Side-chain replacements in a nanobody against a CENP-V/GFA domain protein

A tyrosine on a β-strand, offering both an aromatic ring and a hydrogen-bonding hydroxyl, marks the site considered here on a bacterial CENP-V/GFA domain-containing protein. The binder is a nanobody. All structures and changes in binding described here are computed from modelled interfaces, not measured.

Target sequence: MPSLLTLQGSCLCGAIGFEAKGAFTGFYLCHCQHCQKDTGSAHGANVFLEGATIEWLKGVAALTTYTLPGTRHSKSFCQHCGSALPTLNGSDLRVPAGCLDKAPPLTPSAHLFTASMAQWEPALGDIPRFKALP

Starting nanobody, numbered sequentially along the chain: EVQLVESGGGVVQPGGSLRLSCAASGFTISEKAMYWYRQAAGIERELIASINRFGLIKYADSVKGRFTISRDNSENTMYLQMNSLRAEDTGLYYCVKPKPVTEEYTEPSFVWGQGTLVTVSS

Modelled complex:
Amino acid sequence: MPSLLTLQGSCLCGAIGFEAKGAFTGFYLCHCQHCQKDTGSAHGANVFLEGATIEWLKGVAALTTYTLPGTRHSKSFCQHCGSALPTLNGSDLRVPAGCLDKAPPLTPSAHLFTASMAQWEPALGDIPRFKALP
Amino acid sequence: EVQLVESGGGVVQPGGSLRLSCAASGFTISEKAMYWYRQAAGIERELIASINRFGLIKYADSVKGRFTISRDNSENTMYLQMNSLRAEDTGLYYCVKPKPVTEEYTEPSFVWGQGTLVTVSS
Repeated sequence: MPSLLTLQGSCLCGAIGFEAKGAFTGFYLCHCQHCQKDTGSAHGANVFLEGATIEWLKGVAALTTYTLPGTRHSKSFCQHCGSALPTLNGSDLRVPAGCLDKAPPLTPSAHLFTASMAQWEPALGDIPRFKALP
Repeated sequence: EVQLVESGGGVVQPGGSLRLSCAASGFTISEKAMYWYRQAAGIERELIASINRFGLIKYADSVKGRFTISRDNSENTMYLQMNSLRAEDTGLYYCVKPKPVTEEYTEPSFVWGQGTLVTVSS
């Protein structure tokens, strides 16, 4: 059987909650400049489902979707806290990994667009690590 | 309406080769995840190869190095090139994709082809 997932998540402020179901088709870290701008970070981390449904358990009225003109880049987010939420296009669902309430039993499938990655990203393995603030 | 039609199965000697085809209609094959499954008599269906819309390919360990998945977007067709065939490769081979969900459906499901039979006879 192809992998079917049920994923649950919420926005940062808790106003929006969801349950998504579908066929897992990939977990990708996208390093392109649009994803950097979108997230304010080194990459966007997204789980992709096909044949998918999403049930908005609460707060869907606060869901906002923006599409960058002239591109296929879009983002969905909570209008109150700004945090990322899934985008459904037909039956294709893109789920930001960070909005999931429990880590899925998944590892990233690949890095995408590494030619465009932030210049500071390759050195991350060499910087100091602290369990909490030092 | 989504349809998947497999072809190319047949009888072959051990060590031989076959190329299976999965002709798709009702969607663009390069835009969706596609899978090859096989089923031997009395055994559960086995996922043997997949390709997703980003082009990432995966194989089961049992076929890795011997089978190659590919697709021809101009023919809207997925292929499975099977080399160095063994008796344990005998079975019914299916192509599969996730089924689109309409407003009336809430549960994920899959579209399966009818299957094409591969027999590796010693």

In the starting model, the nanobody's CDR2 loop meets this tyrosine, target Y28, and nearby target F48. Binder K32 and R53 form salt bridges with target D92, while CDR3 extends from the target's N-terminal segment to the loop around target G51. Each design is compared with the best one so far, called the parent sequence.

The first design combines A33R in CDR1 with P100N and T106S in CDR3. Binder A33 rests against target T25 and makes a backbone hydrogen bond to target E50, whereas P100 and T106 only graze target S91 and T53, respectively. Predicted binding is greatly reduced, and the parent sequence is retained. The variant cannot be placed reliably on the target. Crowding by the arginine is plausible, but this design does not separate the three replacements.

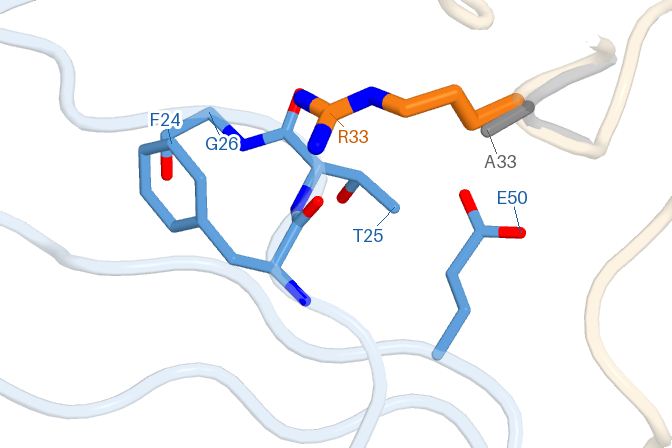
Binder A33R near target F24, T25, G26 and E50, with the old side chain in gray, the new one in orange and target residues in blue. The close-ups each come from a single predicted structure, whose polar contacts are dashed; the text goes by what most predictions agree on, which may be fewer bonds.

A33Y, made alone, puts an aromatic ring in place of the methyl group that lies against target T25. The calculation strongly disfavors it, and alanine stays. No dependable binding geometry emerges. Because the backbone here comes within hydrogen-bonding distance of target E50, there is probably little room for a large side chain.

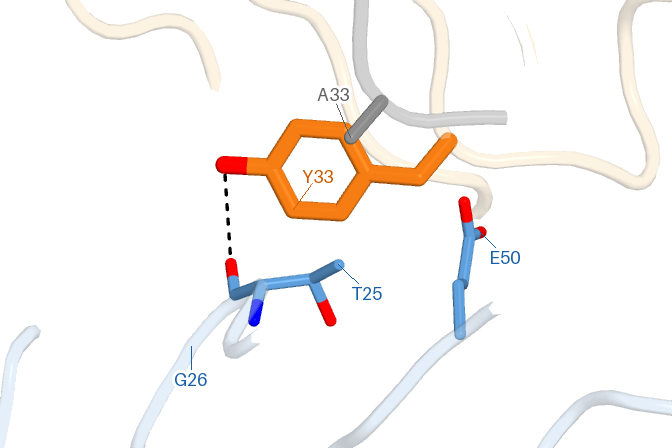
Binder A33Y beside target T25, G26 and E50.

In CDR2, N52D replaces an asparagine that hydrogen-bonds to target Y28 and to the backbone of target T25. The replacement is expected to enhance affinity greatly, and it enters the parent sequence. Aspartate keeps the bond to Y28 and loses the one to T25. A carboxylate may accept a stronger hydrogen bond from the tyrosine hydroxyl than a similarly sized amide does, although the contacts alone do not explain so large a gain.

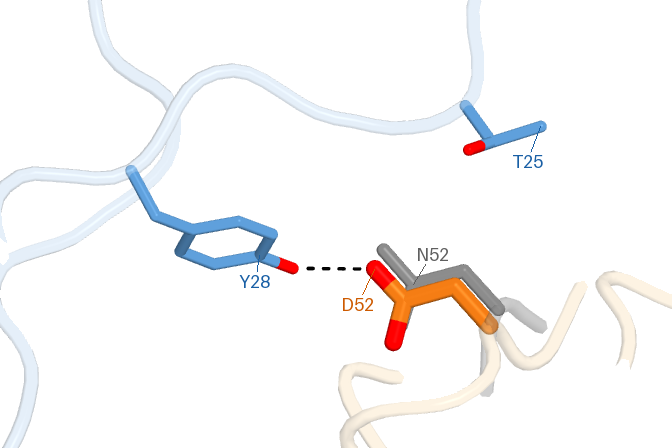
Binder N52D with target T25 and Y28.

K99P alters a CDR3 lysine that only brushes target G51. It is predicted to be highly deleterious and is not kept. The model finds no convincing arrangement of the complex. With so little contact to lose, the likely cause lies in the backbone: proline restricts rotation and removes the amide hydrogen, and here it creates a run of three prolines that may reshape the loop.

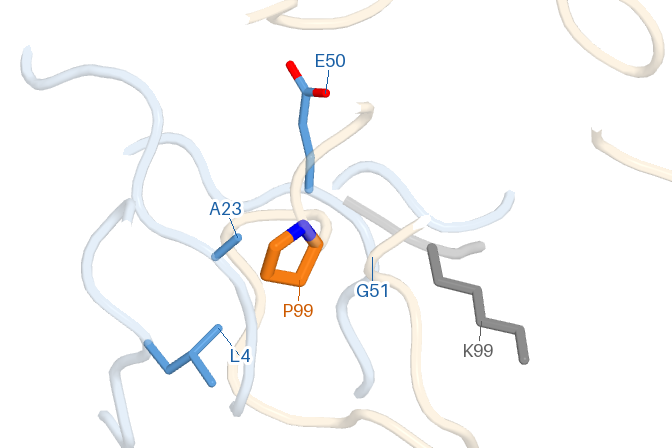
Binder K99P with target L4, A23, E50 and G51.

The next design carries D52S, R53S and F110M. In the parent sequence, D52 hydrogen-bonds to target Y28, R53 pairs with target D92, and F110 of CDR3 nestles among target M1, P2, L4 and A23. Together the replacements are predicted to diminish binding sharply, and none is carried forward. The complex is too uncertain for new contacts to be assigned. A hydrogen bond, a charge pair and a nonpolar contact are all altered at once, so any of them could contribute.

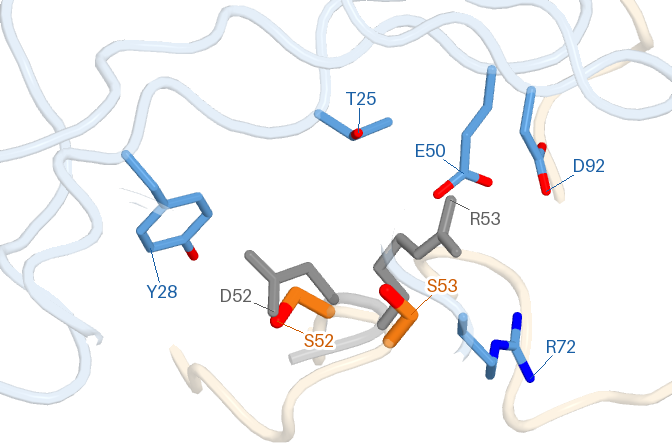
Binder D52S and R53S near target T25, Y28, E50, R72 and D92.

V101A shortens a CDR3 side chain that lies across target G51, A52 and T53, at a residue that also makes a backbone hydrogen bond to target S91. Predicted binding is essentially unchanged, and the parent sequence keeps valine. Alanine gives up the packing but preserves the hydrogen bond, which suggests that the valine's extra methyl groups add little.

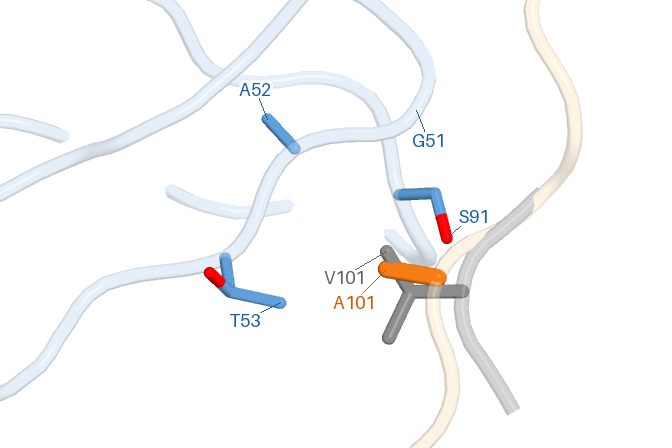
Binder V101A with target G51, A52, T53 and S91.

Three basic residues change together in K32N, R53Y and K99Y. Binder K32 lies against target E50 and, like R53, forms a salt bridge with target D92, while K99 lightly touches target G51. This combination is expected to reduce affinity substantially and is set aside. It yields no trustworthy model of the complex. Removing positive charge opposite an acidic patch is a reasonable explanation, though the bulk of the tyrosines may also matter.

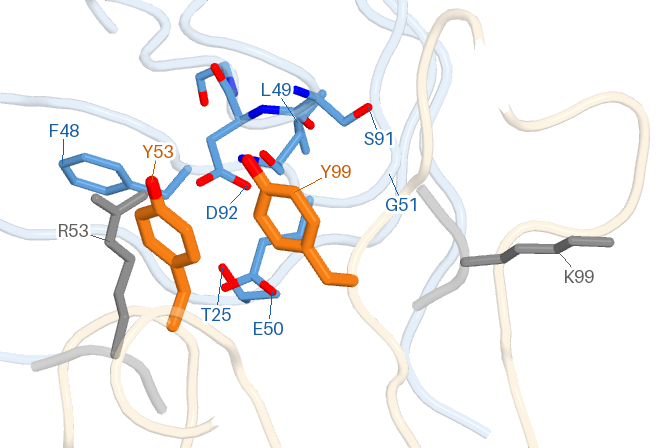
Binder R53Y and K99Y among target residues including F48, E50, G51 and D92.

F110D substitutes a carboxylate for the ring that contacts target M1, P2, L4 and A23. Predicted binding is severely reduced, so phenylalanine remains. The nanobody no longer has a well-defined position on the target. Aspartate probably covers this nonpolar patch poorly, and burying its charge would carry a high cost in lost hydration.

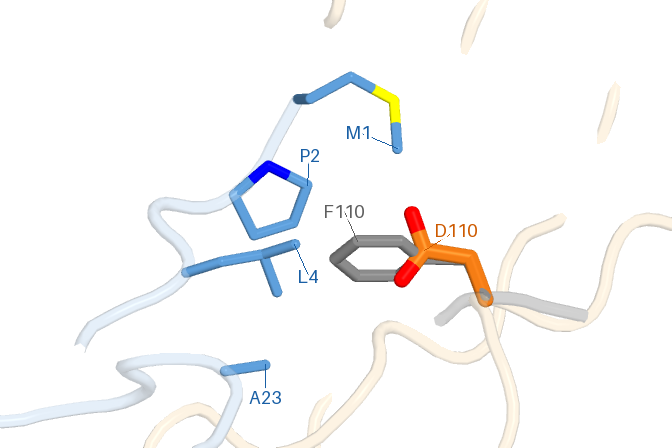
Binder F110D with target M1, P2, L4 and A23.

Another phenylalanine, in CDR2, is replaced in F54M. Its ring sits against target Y28, F48 and L112. The design is strongly disfavored by the calculation and is not adopted. Methionine reaches the same target residues, and binder R53 even gains contact with target F48, so the pattern of contacts does not explain the result. A flat, rigid ring may simply fit these aromatic neighbors better than a flexible chain does.

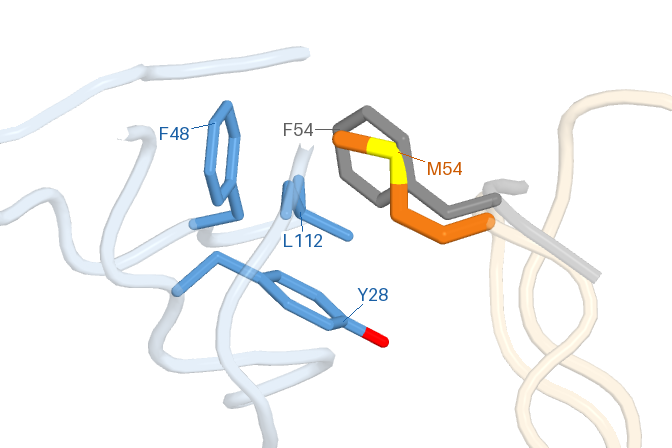
Binder F54M with target Y28, F48 and L112.

L56N, V101L and F110I are then made together. Binder L56 contacts target Y28 and S109, V101 covers target G51 through T53, and F110 occupies the patch formed by the target's N-terminus and A23. The set is predicted to be very deleterious, leaving the parent sequence as it is. No reliable interface is obtained. Added polarity at position 56, extra bulk at 101 and loss of the ring at 110 are all possible causes.

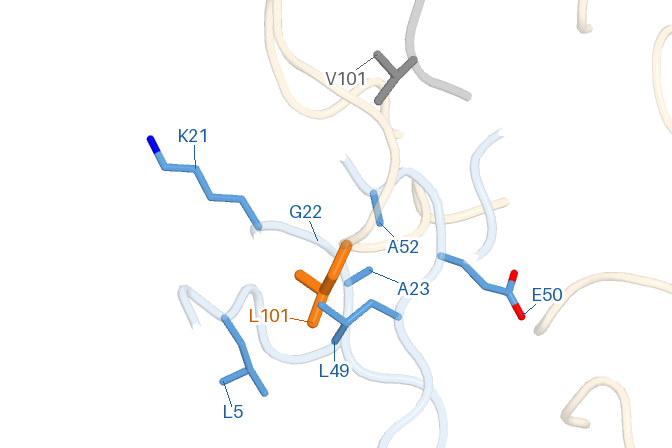
Binder V101L with target residues including A23, L49, E50 and A52.

A33R now appears by itself, replacing the alanine that lies against target T25 and bonds through the backbone to target E50. It is predicted to diminish binding greatly, and alanine is again retained. The bound arrangement is uncertain, as it is with tyrosine. The similar result for two large side chains of different chemistry points to limited space, and suggests that A33R could have been enough to account for the first design's outcome.

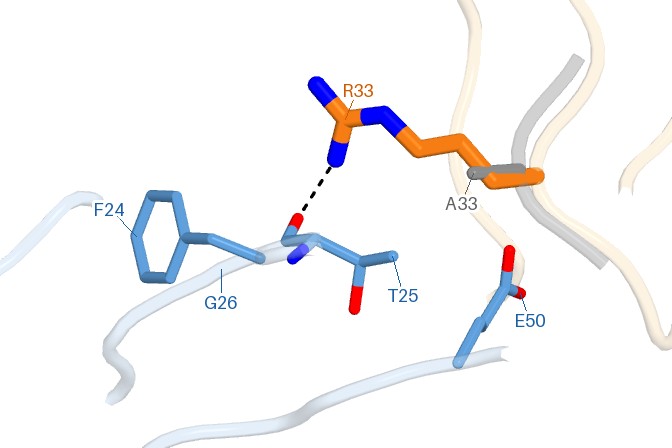
Binder A33R beside target F24, T25, G26 and E50.

R53S, also made singly, removes the arginine that forms a salt bridge with target D92. Affinity is expected to fall steeply, and the replacement is dropped. The calculation does not settle on a binding mode. Serine lacks both the charge and the reach of arginine, and either loss could be responsible.

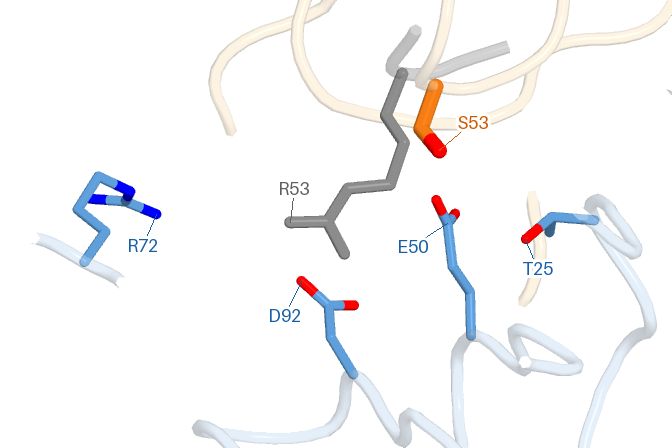
Binder R53S with target T25, E50, R72 and D92.

R53K exchanges the same partner of target D92 for lysine. This replacement is predicted to be roughly neutral, and the parent sequence stays the same. Lysine does not form the salt bridge in the model and instead leans against target F48. That particular ion pair therefore seems dispensable. Taken with the serine result, this suggests that the position needs a long, positively charged side chain, with some freedom in where it lies.

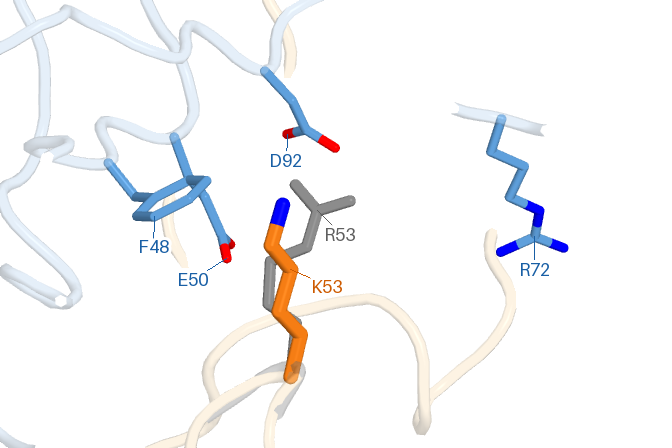
Binder R53K with target F48, E50, R72 and D92.

T106P changes a CDR3 threonine that makes only glancing contact with target T53. Predicted binding is improved, and the design becomes the parent sequence. Proline touches T53 just as lightly, and the salt bridge between binder E107 and target K21 disappears, so the contacts do not account for the gain. Proline may steady a suitable loop conformation here, in contrast to its apparent effect at position 99.

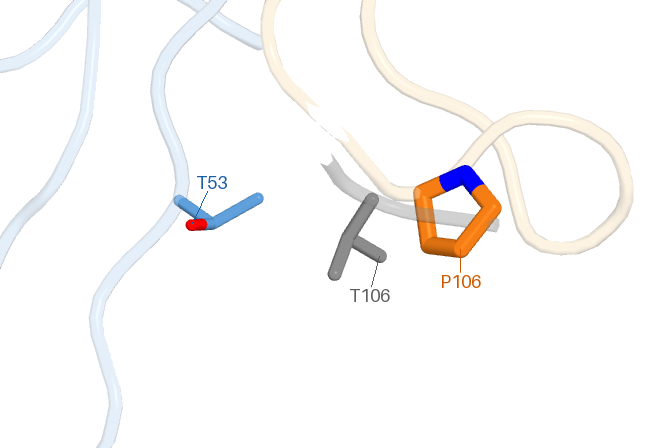
Binder T106P beside target T53.

The next design combines Y35W, R53K and K99R. Binder Y35, in CDR1, rests on target P2, R53 pairs with target D92, and K99 skims target G51. The combination is predicted to boost binding, and all three replacements are carried forward. The new side chains make only light contacts: W35 with target A23, F24 and T25, K53 with target F48 and E50, and R99 with target G51. Elsewhere, binder P108 gains packing against target L4 and T53, and binder framework residue W112 against target P2. The benefit may come from this closer fit of neighboring residues, but it cannot be assigned to any one replacement.

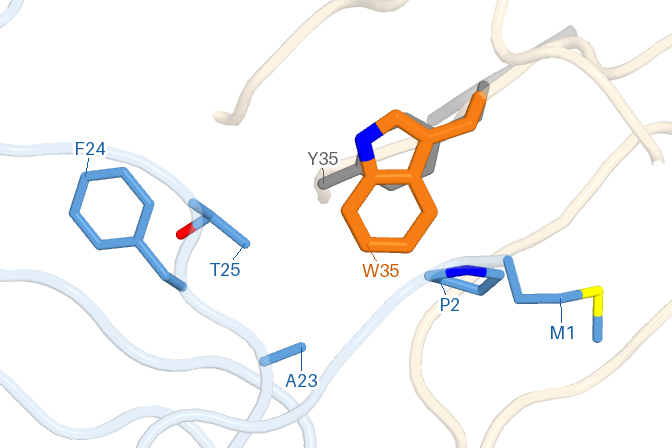
Binder Y35W with target M1, P2, A23, F24 and T25.

P108E replaces the CDR3 proline that now sits among target L4, K21, G22 and T53. The calculation disfavors it heavily, and proline is kept. No credible placement of the variant is found. Although glutamate could in principle pair with target K21, a flexible, charged chain probably cannot supply the compact packing and backbone restraint of the proline ring.

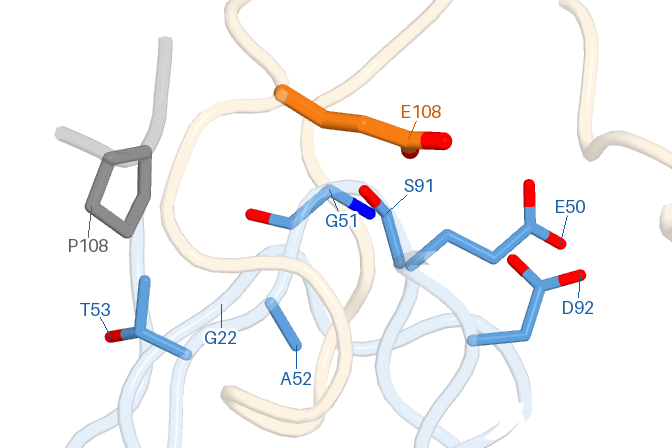
Binder P108E with target residues including G22, E50, G51 and T53.

The best design of the series carries Y35W, N52D, R53K, K99R and T106P. Its interface is modelled with confidence, and its predicted binding is greatly improved over that of the starting nanobody.

Its sequence is: EVQLVESGGGVVQPGGSLRLSCAASGFTISEKAMWWYRQAAGIERELIASIDKFGLIKYADSVKGRFTISRDNSENTMYLQMNSLRAEDTGLYYCVKPRPVTEEYPEPSFVWGQGTLVTVSS

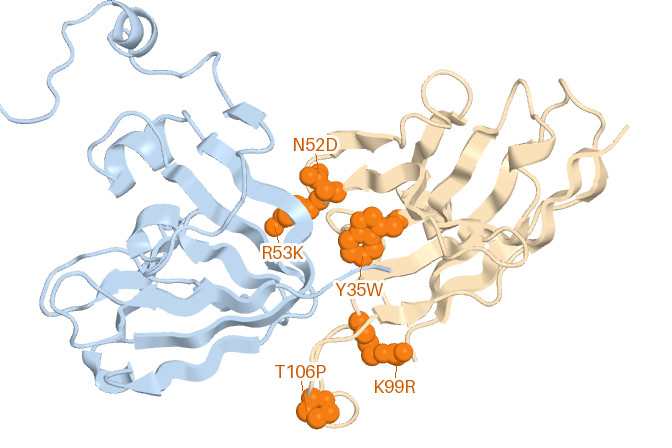
The whole final complex, with the target in pale blue, the binder in pale orange and the side chains that differ from the start as orange spheres.

Against this target, the predictions favor a binder that covers two nonpolar patches and complements the acidic residues of the site. At the patch around target Y28 and F48, they prefer aspartate at binder position 52 to accept the tyrosine's hydrogen bond and phenylalanine at 54, with L56 alongside. At the patch formed by the target's N-terminus and the strand through A23, they prefer proline at binder position 108 and phenylalanine at 110, supported by framework Y37 and W112. Opposite target E50 and D92, either arginine or lysine serves at binder position 53, and binder K32 supplies a salt bridge, although it is never varied alone.

The predictions also favor a small residue at binder position 33 and proline at 106, while either valine or alanine maintains the backbone hydrogen bond at 101. Binder W35 and R99 have support only as a group with K53. The replacements to avoid, by the same calculations, are bulky side chains at 33, serine at 53, methionine at 54, proline at 99 and acidic residues at 108 or 110.